The binder covered a largely helical surface on a PIN domain-containing protein from candidate division MSBL1, where exposed hydrophobic side chains lay among charged ones, many of them lysines and arginines. All structures and binding effects described here were predicted by computation, and none was measured in a laboratory.

Target sequence: MPKKREVVADTSALLSLQSGDLLRQIGERYTLLVTESVVEELQDFARHDDELGDMAREILRKGEFLDVRTVRTTEEIPEVESTDNEVYNLALEEELMLMTDDVKLCRKIEKVETAFSTYFLGFLVESDELTTEEALEKLRSMRDRRNWKENMIYLTTRKELEKLL

Starting minibinder sequence: NKEEELALYEEFREGLKELKESGEDSEEAVEAFMEKLIEAFKEINPELAEVLEEFFEFYEFLFANFGISFEDFLDIVLEVVEDFLEEEQ

Predicted starting complex, target first:
Amino acid sequence: MPKKREVVADTSALLSLQSGDLLRQIGERYTLLVTESVVEELQDFARHDDELGDMAREILRKGEFLDVRTVRTTEEIPEVESTDNEVYNLALEEELMLMTDDVKLCRKIEKVETAFSTYFLGFLVESDELTTEEALEKLRSMRDRRNWKENMIYLTTRKELEKLL
Amino acid sequence: NKEEELALYEEFREGLKELKESGEDSEEAVEAFMEKLIEAFKEINPELAEVLEEFFEFYEFLFANFGISFEDFLDIVLEVVEDFLEEEQ
Repeated sequence: MPKKREVVADTSALLSLQSGDLLRQIGERYTLLVTESVVEELQDFARHDDELGDMAREILRKGEFLDVRTVRTTEEIPEVESTDNEVYNLALEEELMLMTDDVKLCRKIEKVETAFSTYFLGFLVESDELTTEEALEKLRSMRDRRNWKENMIYLTTRKELEKLL
Repeated sequence: NKEEELALYEEFREGLKELKESGEDSEEAVEAFMEKLIEAFKEINPELAEVLEEFFEFYEFLFANFGISFEDFLDIVLEVVEDFLEEEQ
């Protein structure tokens, strides 16, 4: 049985994956490492009776795909919030990629490789788990549910997927 | 006004077409294009200019992380302009 690849995910990435109904499909191929603070953020969102709360509750219900880790490394990045620092330190400590849709965070970190959640649509197409048309459909669902307007993650991912048509 | 904005959009659309035809794909050309585009909209549609500034701040990151060519980036930028102008109807 091949080992599942490991990736660290923050709250933004998990919400995006859920918004495209991708969490199970990704969780079957990847072990999603998260910090305790990410779980706490999801629990805070889950208290609200709105769509964000619904997505957070669904992510928590799918906790079997999440590997909650305690972070030991305490490197601080200037101008980065404590929750984001924890996620960064987990990725640094484990020598793993960080899946995040927080573009401003991505610009501030250097020692950890980052990728948008939507980048994984390309991997699913390459592995024949989605057709390109299915990946674009998932991307549109993410756009709509995350309310992405003129969003560079959506637009760049759409452009790259369209090249595969 | 709307007519001025559409005229600017069409002007920059033609400029991109010419840039593609010339085969010039240098970082300097992209930066000059973006600076002119942002400056052109700064007074007549400052909300759009602010969005364009945001895209410009991230273009190197997009290239490094997605391998987005400079031509593809400018295509995306002009799509944003077009979408903005259509929503104002």

The binder's third helix lay across the target's Val103, Arg107, Phe116 and Met152, while its fourth ran along Leu155, Arg158 and Lys159. Each variant was made from the working design, the best so far, and compared with it. All edits were in the binder.

## Variant 1: position 72

Asp72→Glu was expected to hurt. In helix 4, Asp72 had rested against the target's Lys159 and formed a salt bridge with Lys163, close to the like-charged Glu160. Glutamate keeps the charge but reaches farther, which may have suited this mixed patch poorly. The variant could not be placed reliably on the target.

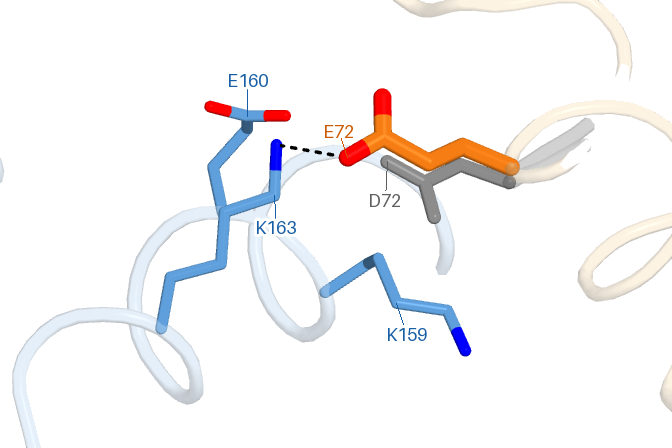
Asp72→Glu is shown near the target's Lys159, Glu160 and Lys163, with the old side chain gray, the new one orange and target residues blue. Here and below, any dashes link polar atoms that lie close in one sampled model; the description keeps to bonds found in a majority of the models.

## Variant 2: positions 68, 79 and 84

Ile68→Leu, Glu79→Gln and Phe84→Leu made binding far less likely, by the model. Ile68, in the loop between the contacting helices, had leaned on the target's Thr156 and Glu160, while Phe84 only grazed Glu150. Neutral glutamine could not preserve Glu79's salt bridge to the target's Arg158, one possible cost, though no dependable complex emerged to confirm it.

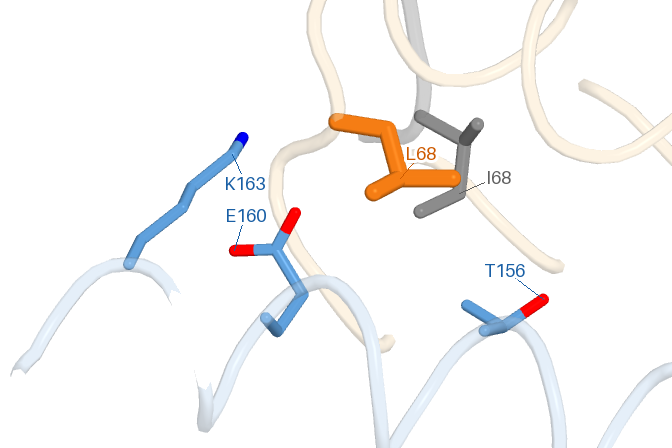
Ile68→Leu is shown beside the target's Thr156, Glu160 and Lys163.

## Variant 3: positions 55, 66 and 79

Together, Phe55→Tyr, Phe66→Gln and Glu79→Asp were expected to hurt. In helix 3, Phe55 had covered the target's Met152 and Leu155, and Phe66 its Phe116 and Tyr119. The edits made both hydrophobic contacts more polar and shortened the acid reaching for the target's Arg158. Their separate effects were unclear, as was the variant's placement.

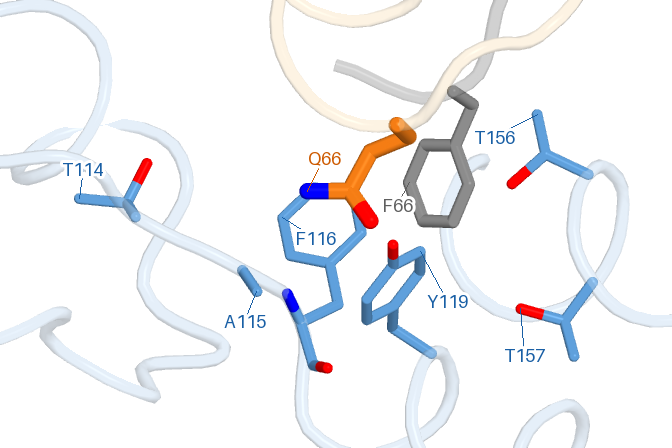
Phe66→Gln is shown with the target's Phe116, Tyr119 and neighboring residues.

## Variant 4: positions 66, 76 and 87

With Phe66→Leu, Ile76→Trp and Glu87→His, the model found binding much less likely and gave no trustworthy arrangement. Ile76 had nestled among the target's Leu155, Thr156 and Lys159, where tryptophan may have been too bulky. Position 66 also lost its aromatic ring. Any relief from removing Glu87's charge near the target's Glu150 was evidently insufficient.

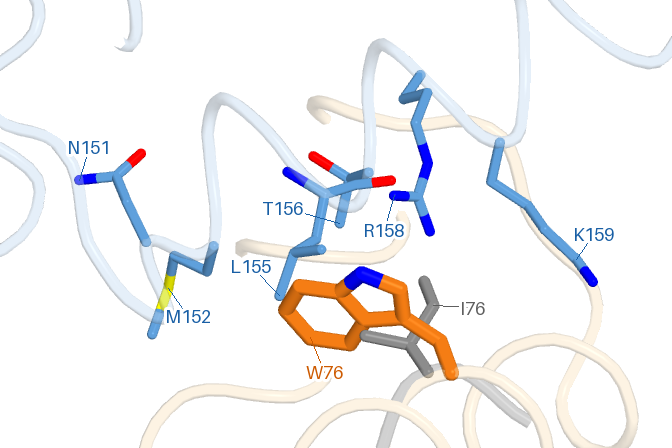
Ile76→Trp, laid onto the earlier design's pose, is shown near the target's Leu155, Thr156 and Lys159.

## Variant 5: positions 54, 55 and 75

The combination of Glu54→Lys, Phe55→Val and Asp75→Thr was expected to hurt badly. Glu54 had only brushed the target's Met152, but Phe55 lay against it, and Asp75 paired with the target's Lys159. Shrinking the ring and removing that acid plausibly cost both hydrophobic burial and charge attraction. The bound position was uncertain.

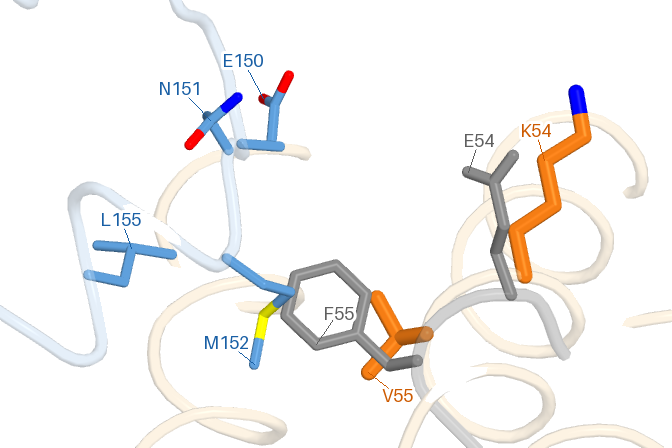
Phe55→Val and Glu54→Lys are shown near the target's Met152 and Leu155.

## Variant 6: positions 57, 65 and 79

A variant carrying Glu57→Lys, Asn65→Ser and Glu79→Asp was far less likely to bind, by the model. Glu57 had formed a salt bridge with the target's Arg107, which lysine would tend to repel. The acid facing the target's Arg158 was shortened too, while Asn65 had had little contact to lose. Without a credible complex, these explanations remained inferences.

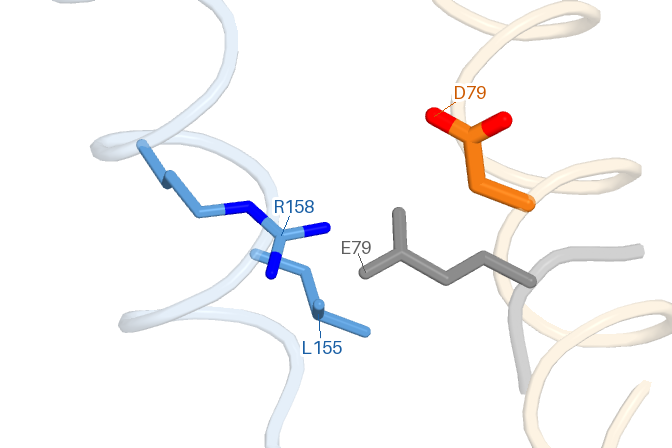
Glu79→Asp is shown beside the target's Leu155 and Arg158.

## Variant 7: positions 54, 72 and 87

Glu54→Arg, Asp72→Glu and Glu87→Asp were expected to hurt severely, and the binder again found no definite placement. The edit beside the target's Lys163, at position 72, had already been unfavorable alone. The other positions were peripheral, near the target's Met152 and Glu150, and their old contacts did not explain the larger setback.

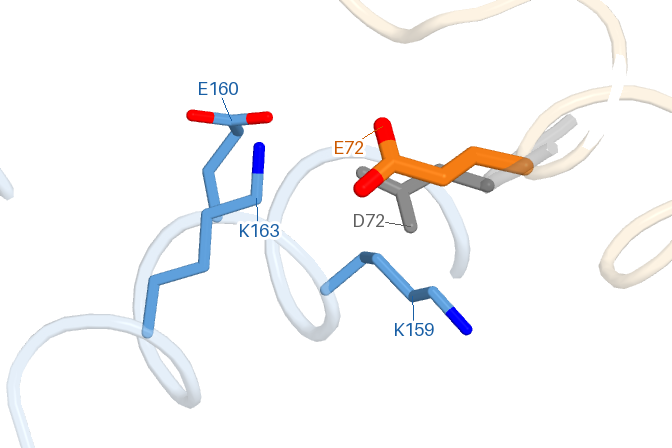
Asp72→Glu is shown facing the target's Lys159, Glu160 and Lys163.

## Variant 8: position 58

Phe58→Met made binding more likely, by the model. Phenylalanine had contacted the target's Val103, Arg107 and Met152. Methionine kept Val103 and Met152, let go of Arg107 and reached Ile153, suggesting that a flexible hydrophobic chain fitted better than a rigid ring.

Nearby contacts shifted as well. The binder's Asn65 gained a hydrogen bond to the backbone of the target's Phe116, while Phe66 traded Phe116 for Thr118 and Phe55 left Leu155. This variant became the working design.

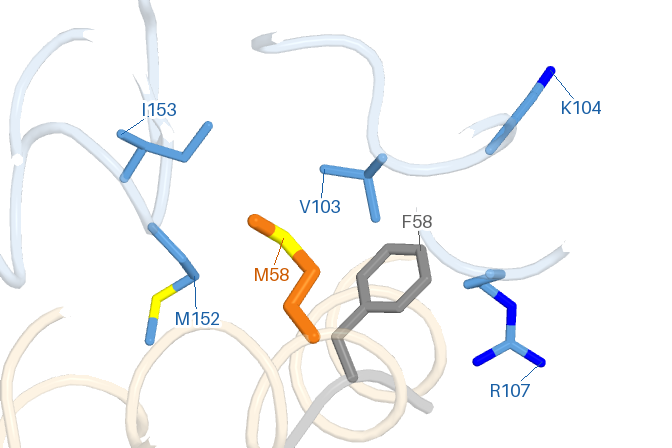
Phe58→Met is shown among the target's Val103, Arg107, Met152 and Ile153.

## Variant 9: positions 55, 57 and 66

Phe55→Leu, Glu57→Asp and Phe66→Val left the binder much less likely to bind, by the model. Leu55 kept the target's Met152 but lost Glu150, and Asp57 scarcely reached Arg107. Where Phe66 had filled the space by the target's Thr118, Tyr119, Thr156 and Thr157, valine made only glancing contact. Asn65's hydrogen bond vanished too. The smaller side chains probably left the interface underfilled.

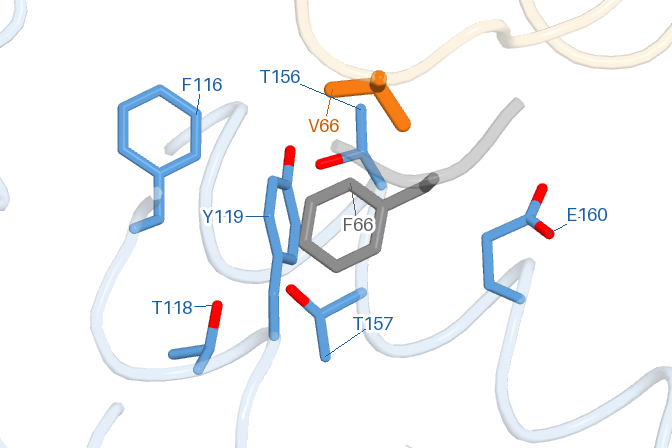
Phe66→Val is shown near the target's Phe116, Tyr119, Thr156 and Thr157.

## Variant 10: positions 57, 75 and 76

Glu57→Asp, Asp75→Glu and Ile76→Val were expected to hurt greatly. Glu57 had lain along the target's Arg107, Asp75 had skimmed Lys159, and Ile76 had met Met152, Leu155 and Lys159. Each edit changed a side chain by just one carbon, yet the model could no longer seat the binder convincingly. The old contacts offered no clear reason.

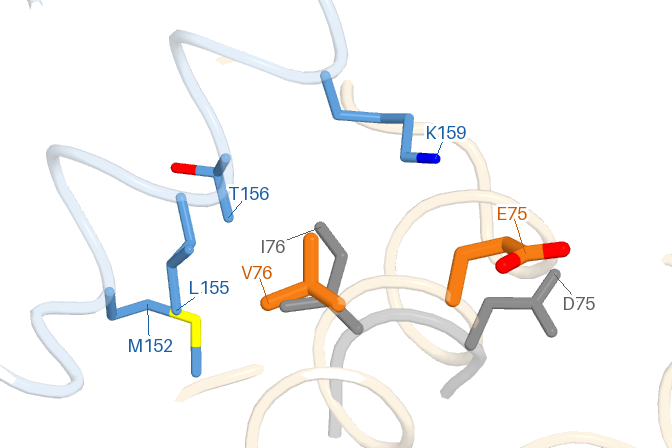
Ile76→Val and Asp75→Glu are shown by the target's Met152, Leu155, Thr156 and Lys159.

## Variant 11: positions 66, 72 and 79

After Phe66→Trp, Asp72→Ile and Glu79→Phe, binding was far less likely, by the model. Hydrophobic side chains replaced the acids that had paired with the target's Lys163 and Arg158, and a larger ring may have crowded the site by its Tyr119. Any of these could have contributed, since the resulting structure was too uncertain to interpret.

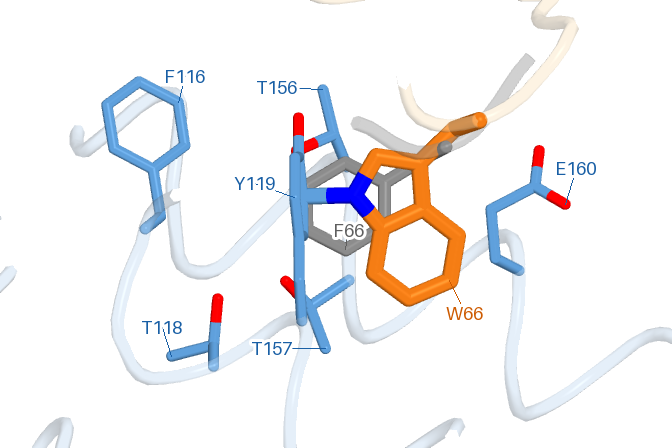
Phe66→Trp is shown with the target's Thr118, Tyr119, Thr156 and Thr157.

## Variant 12: positions 55, 57 and 66

The edits Phe55→Tyr, Glu57→Ala and Phe66→Tyr were expected to hurt. Tyr55 gained hydrogen bonds to the target's backbone at Glu150 and Met152, and Tyr66 gained one at Phe116. However, Tyr66 lost the target's Thr118, Thr156 and Thr157, Ala57 hardly reached Arg107, and Asn65 lost its own bond to Phe116. The new hydrogen bonds apparently did not repay these losses, perhaps because burying a hydroxyl also means stripping away its water.

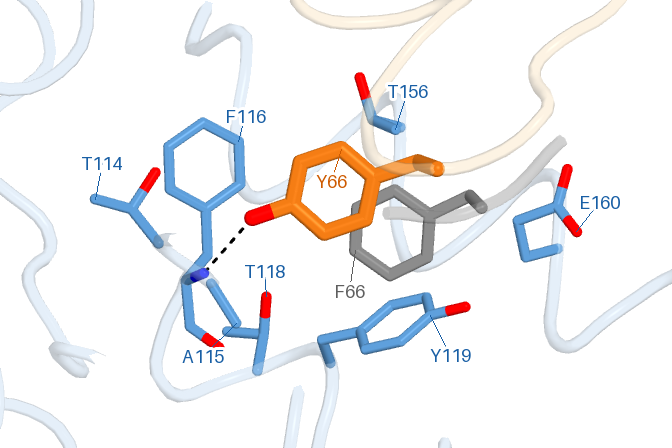
Phe66→Tyr is shown near the target's Phe116, Thr118, Tyr119 and Thr156.

## Variant 13: positions 61, 80 and 83

Phe61→Trp, Val80→Arg and Asp83→Leu were expected to help. Trp61 retained the target's Cys106 and Phe116, gave up Arg107 and extended to Thr114 and Ala115. It also hydrogen-bonded to Thr114, which phenylalanine cannot do. In helix 4, Arg80 added the target's Leu155 to its contact with Glu150, and Leu83 reached Glu150, where aspartate had made no lasting contact.

Elsewhere, Asp75 regained its salt bridge to the target's Lys159 and Met58 picked up Arg107, although Asn65 lost Phe116. Broader coverage and a better charge match near Glu150 may both have mattered. All three edits were carried forward.

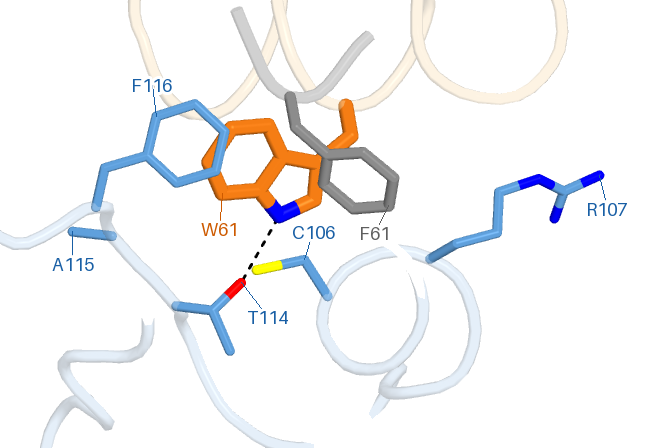
Phe61→Trp is shown against the target's Cys106, Thr114, Ala115 and Phe116.

## Variant 14: position 72

In this new background, Asp72→Glu made binding less likely, by the model. Glutamate preserved aspartate's relationships with the target's Lys159, Glu160 and Lys163, and the binder's Ile68 even gained contact with Glu160. The contacts therefore did not explain the loss, but the preference for the shorter acid matched variant 1.

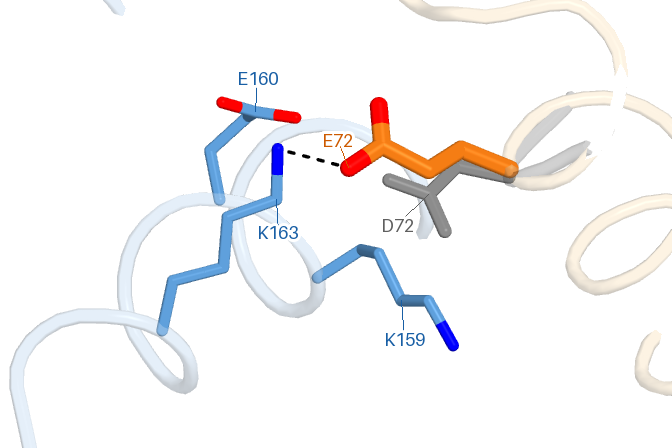
Asp72→Glu is shown alongside the target's Lys159, Glu160 and Lys163.

## Variant 15: positions 15, 57 and 76

With Gly15→Gln, Glu57→Asp and Ile76→Val, the binder was more likely to bind, by the model. Asp57 formed a salt bridge with the target's Arg107 in place of a backbone hydrogen bond. Val76 kept isoleucine's contacts with Leu155, Thr156 and Lys159, and Asp75 settled against Lys159. Gln15 lay away from the interface in helix 1, which it may have steadied, since glutamine favors helices more than glycine does.

The edits at 57 and 76 had also appeared in variant 10, so their value probably depended on the surrounding sequence. This variant became the working design.

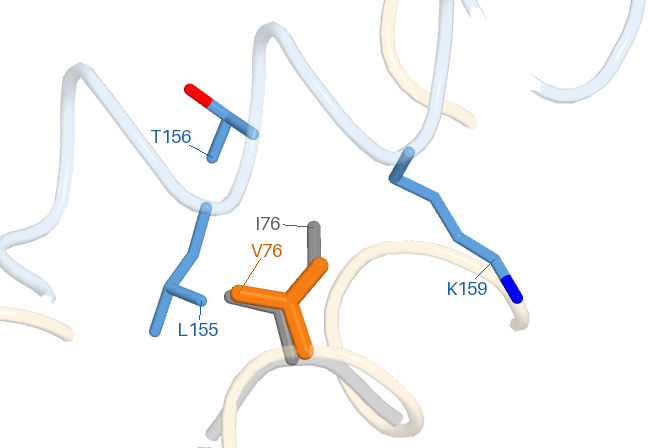
Ile76→Val is shown among the target's Leu155, Thr156 and Lys159.

## Variant 16: positions 55, 66 and 72

Phe55→Leu, Phe66→Met and Asp72→Glu were expected to hurt substantially. Leu55 still met the target's Met152, and Glu72 kept its salt bridge. Met66 gained the target's Ile153 but lost Tyr119 and Glu160, while Trp61 lost its hold on Thr114. Removing the rings may have shifted helix 3, adding to the cost already seen for Glu72.

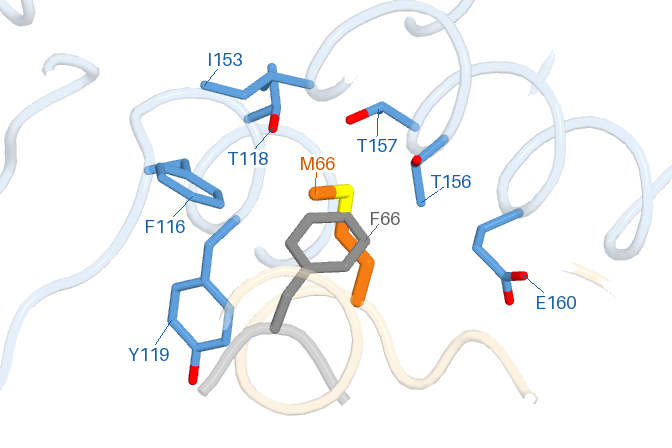
Phe66→Met is shown near the target's Phe116, Tyr119, Ile153 and Glu160.

## The final design

Variant 15 was the best overall. By the model, it was far more likely to bind than the starting design, and its interface was predicted with confidence. It carried Gly15→Gln, Glu57→Asp, Phe58→Met, Phe61→Trp, Ile76→Val, Val80→Arg and Asp83→Leu.

Final sequence: NKEEELALYEEFREQLKELKESGEDSEEAVEAFMEKLIEAFKEINPELAEVLEEFFDMYEWLFANFGISFEDFLDVVLERVELFLEEEQ

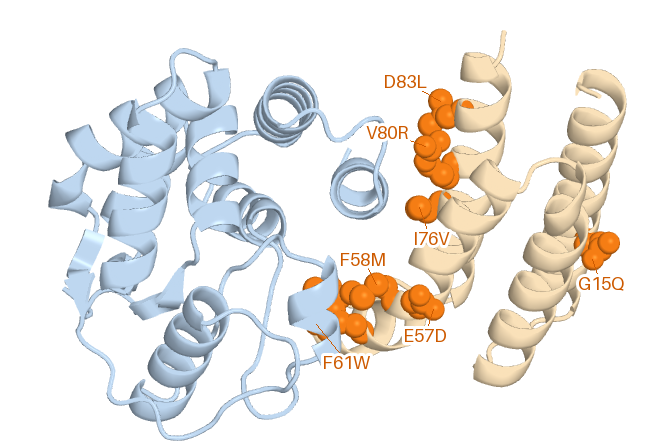
The final complex is shown with the target pale blue, the binder pale orange and side chains that differ from the start as orange spheres.

The predictions favored a hydrophobic center on helix 3. Flexible methionine suited position 58, against the target's Val103 and Met152, and was the only gain traced to a single edit. The best design also had Leu62 against the target's Phe116, Met152 and Thr156, and Trp61 bonding to Thr114. Phenylalanine was favored at 55 and 66, where every replacement fared worse, though always alongside other edits.

Around this center, the predictions favored acids at binder positions 57, 72, 75 and 79, facing the target's Arg107, Lys163, Lys159 and Arg158, respectively, with aspartate preferred to glutamate at 72. A compact hydrophobic residue suited 76, and Arg80 and Leu83 covered the target's Glu150. The changes to avoid, judging mostly from combined edits, were removing or reversing those charges, adding bulk at 76, and making the rings at 55 and 66 smaller or more polar.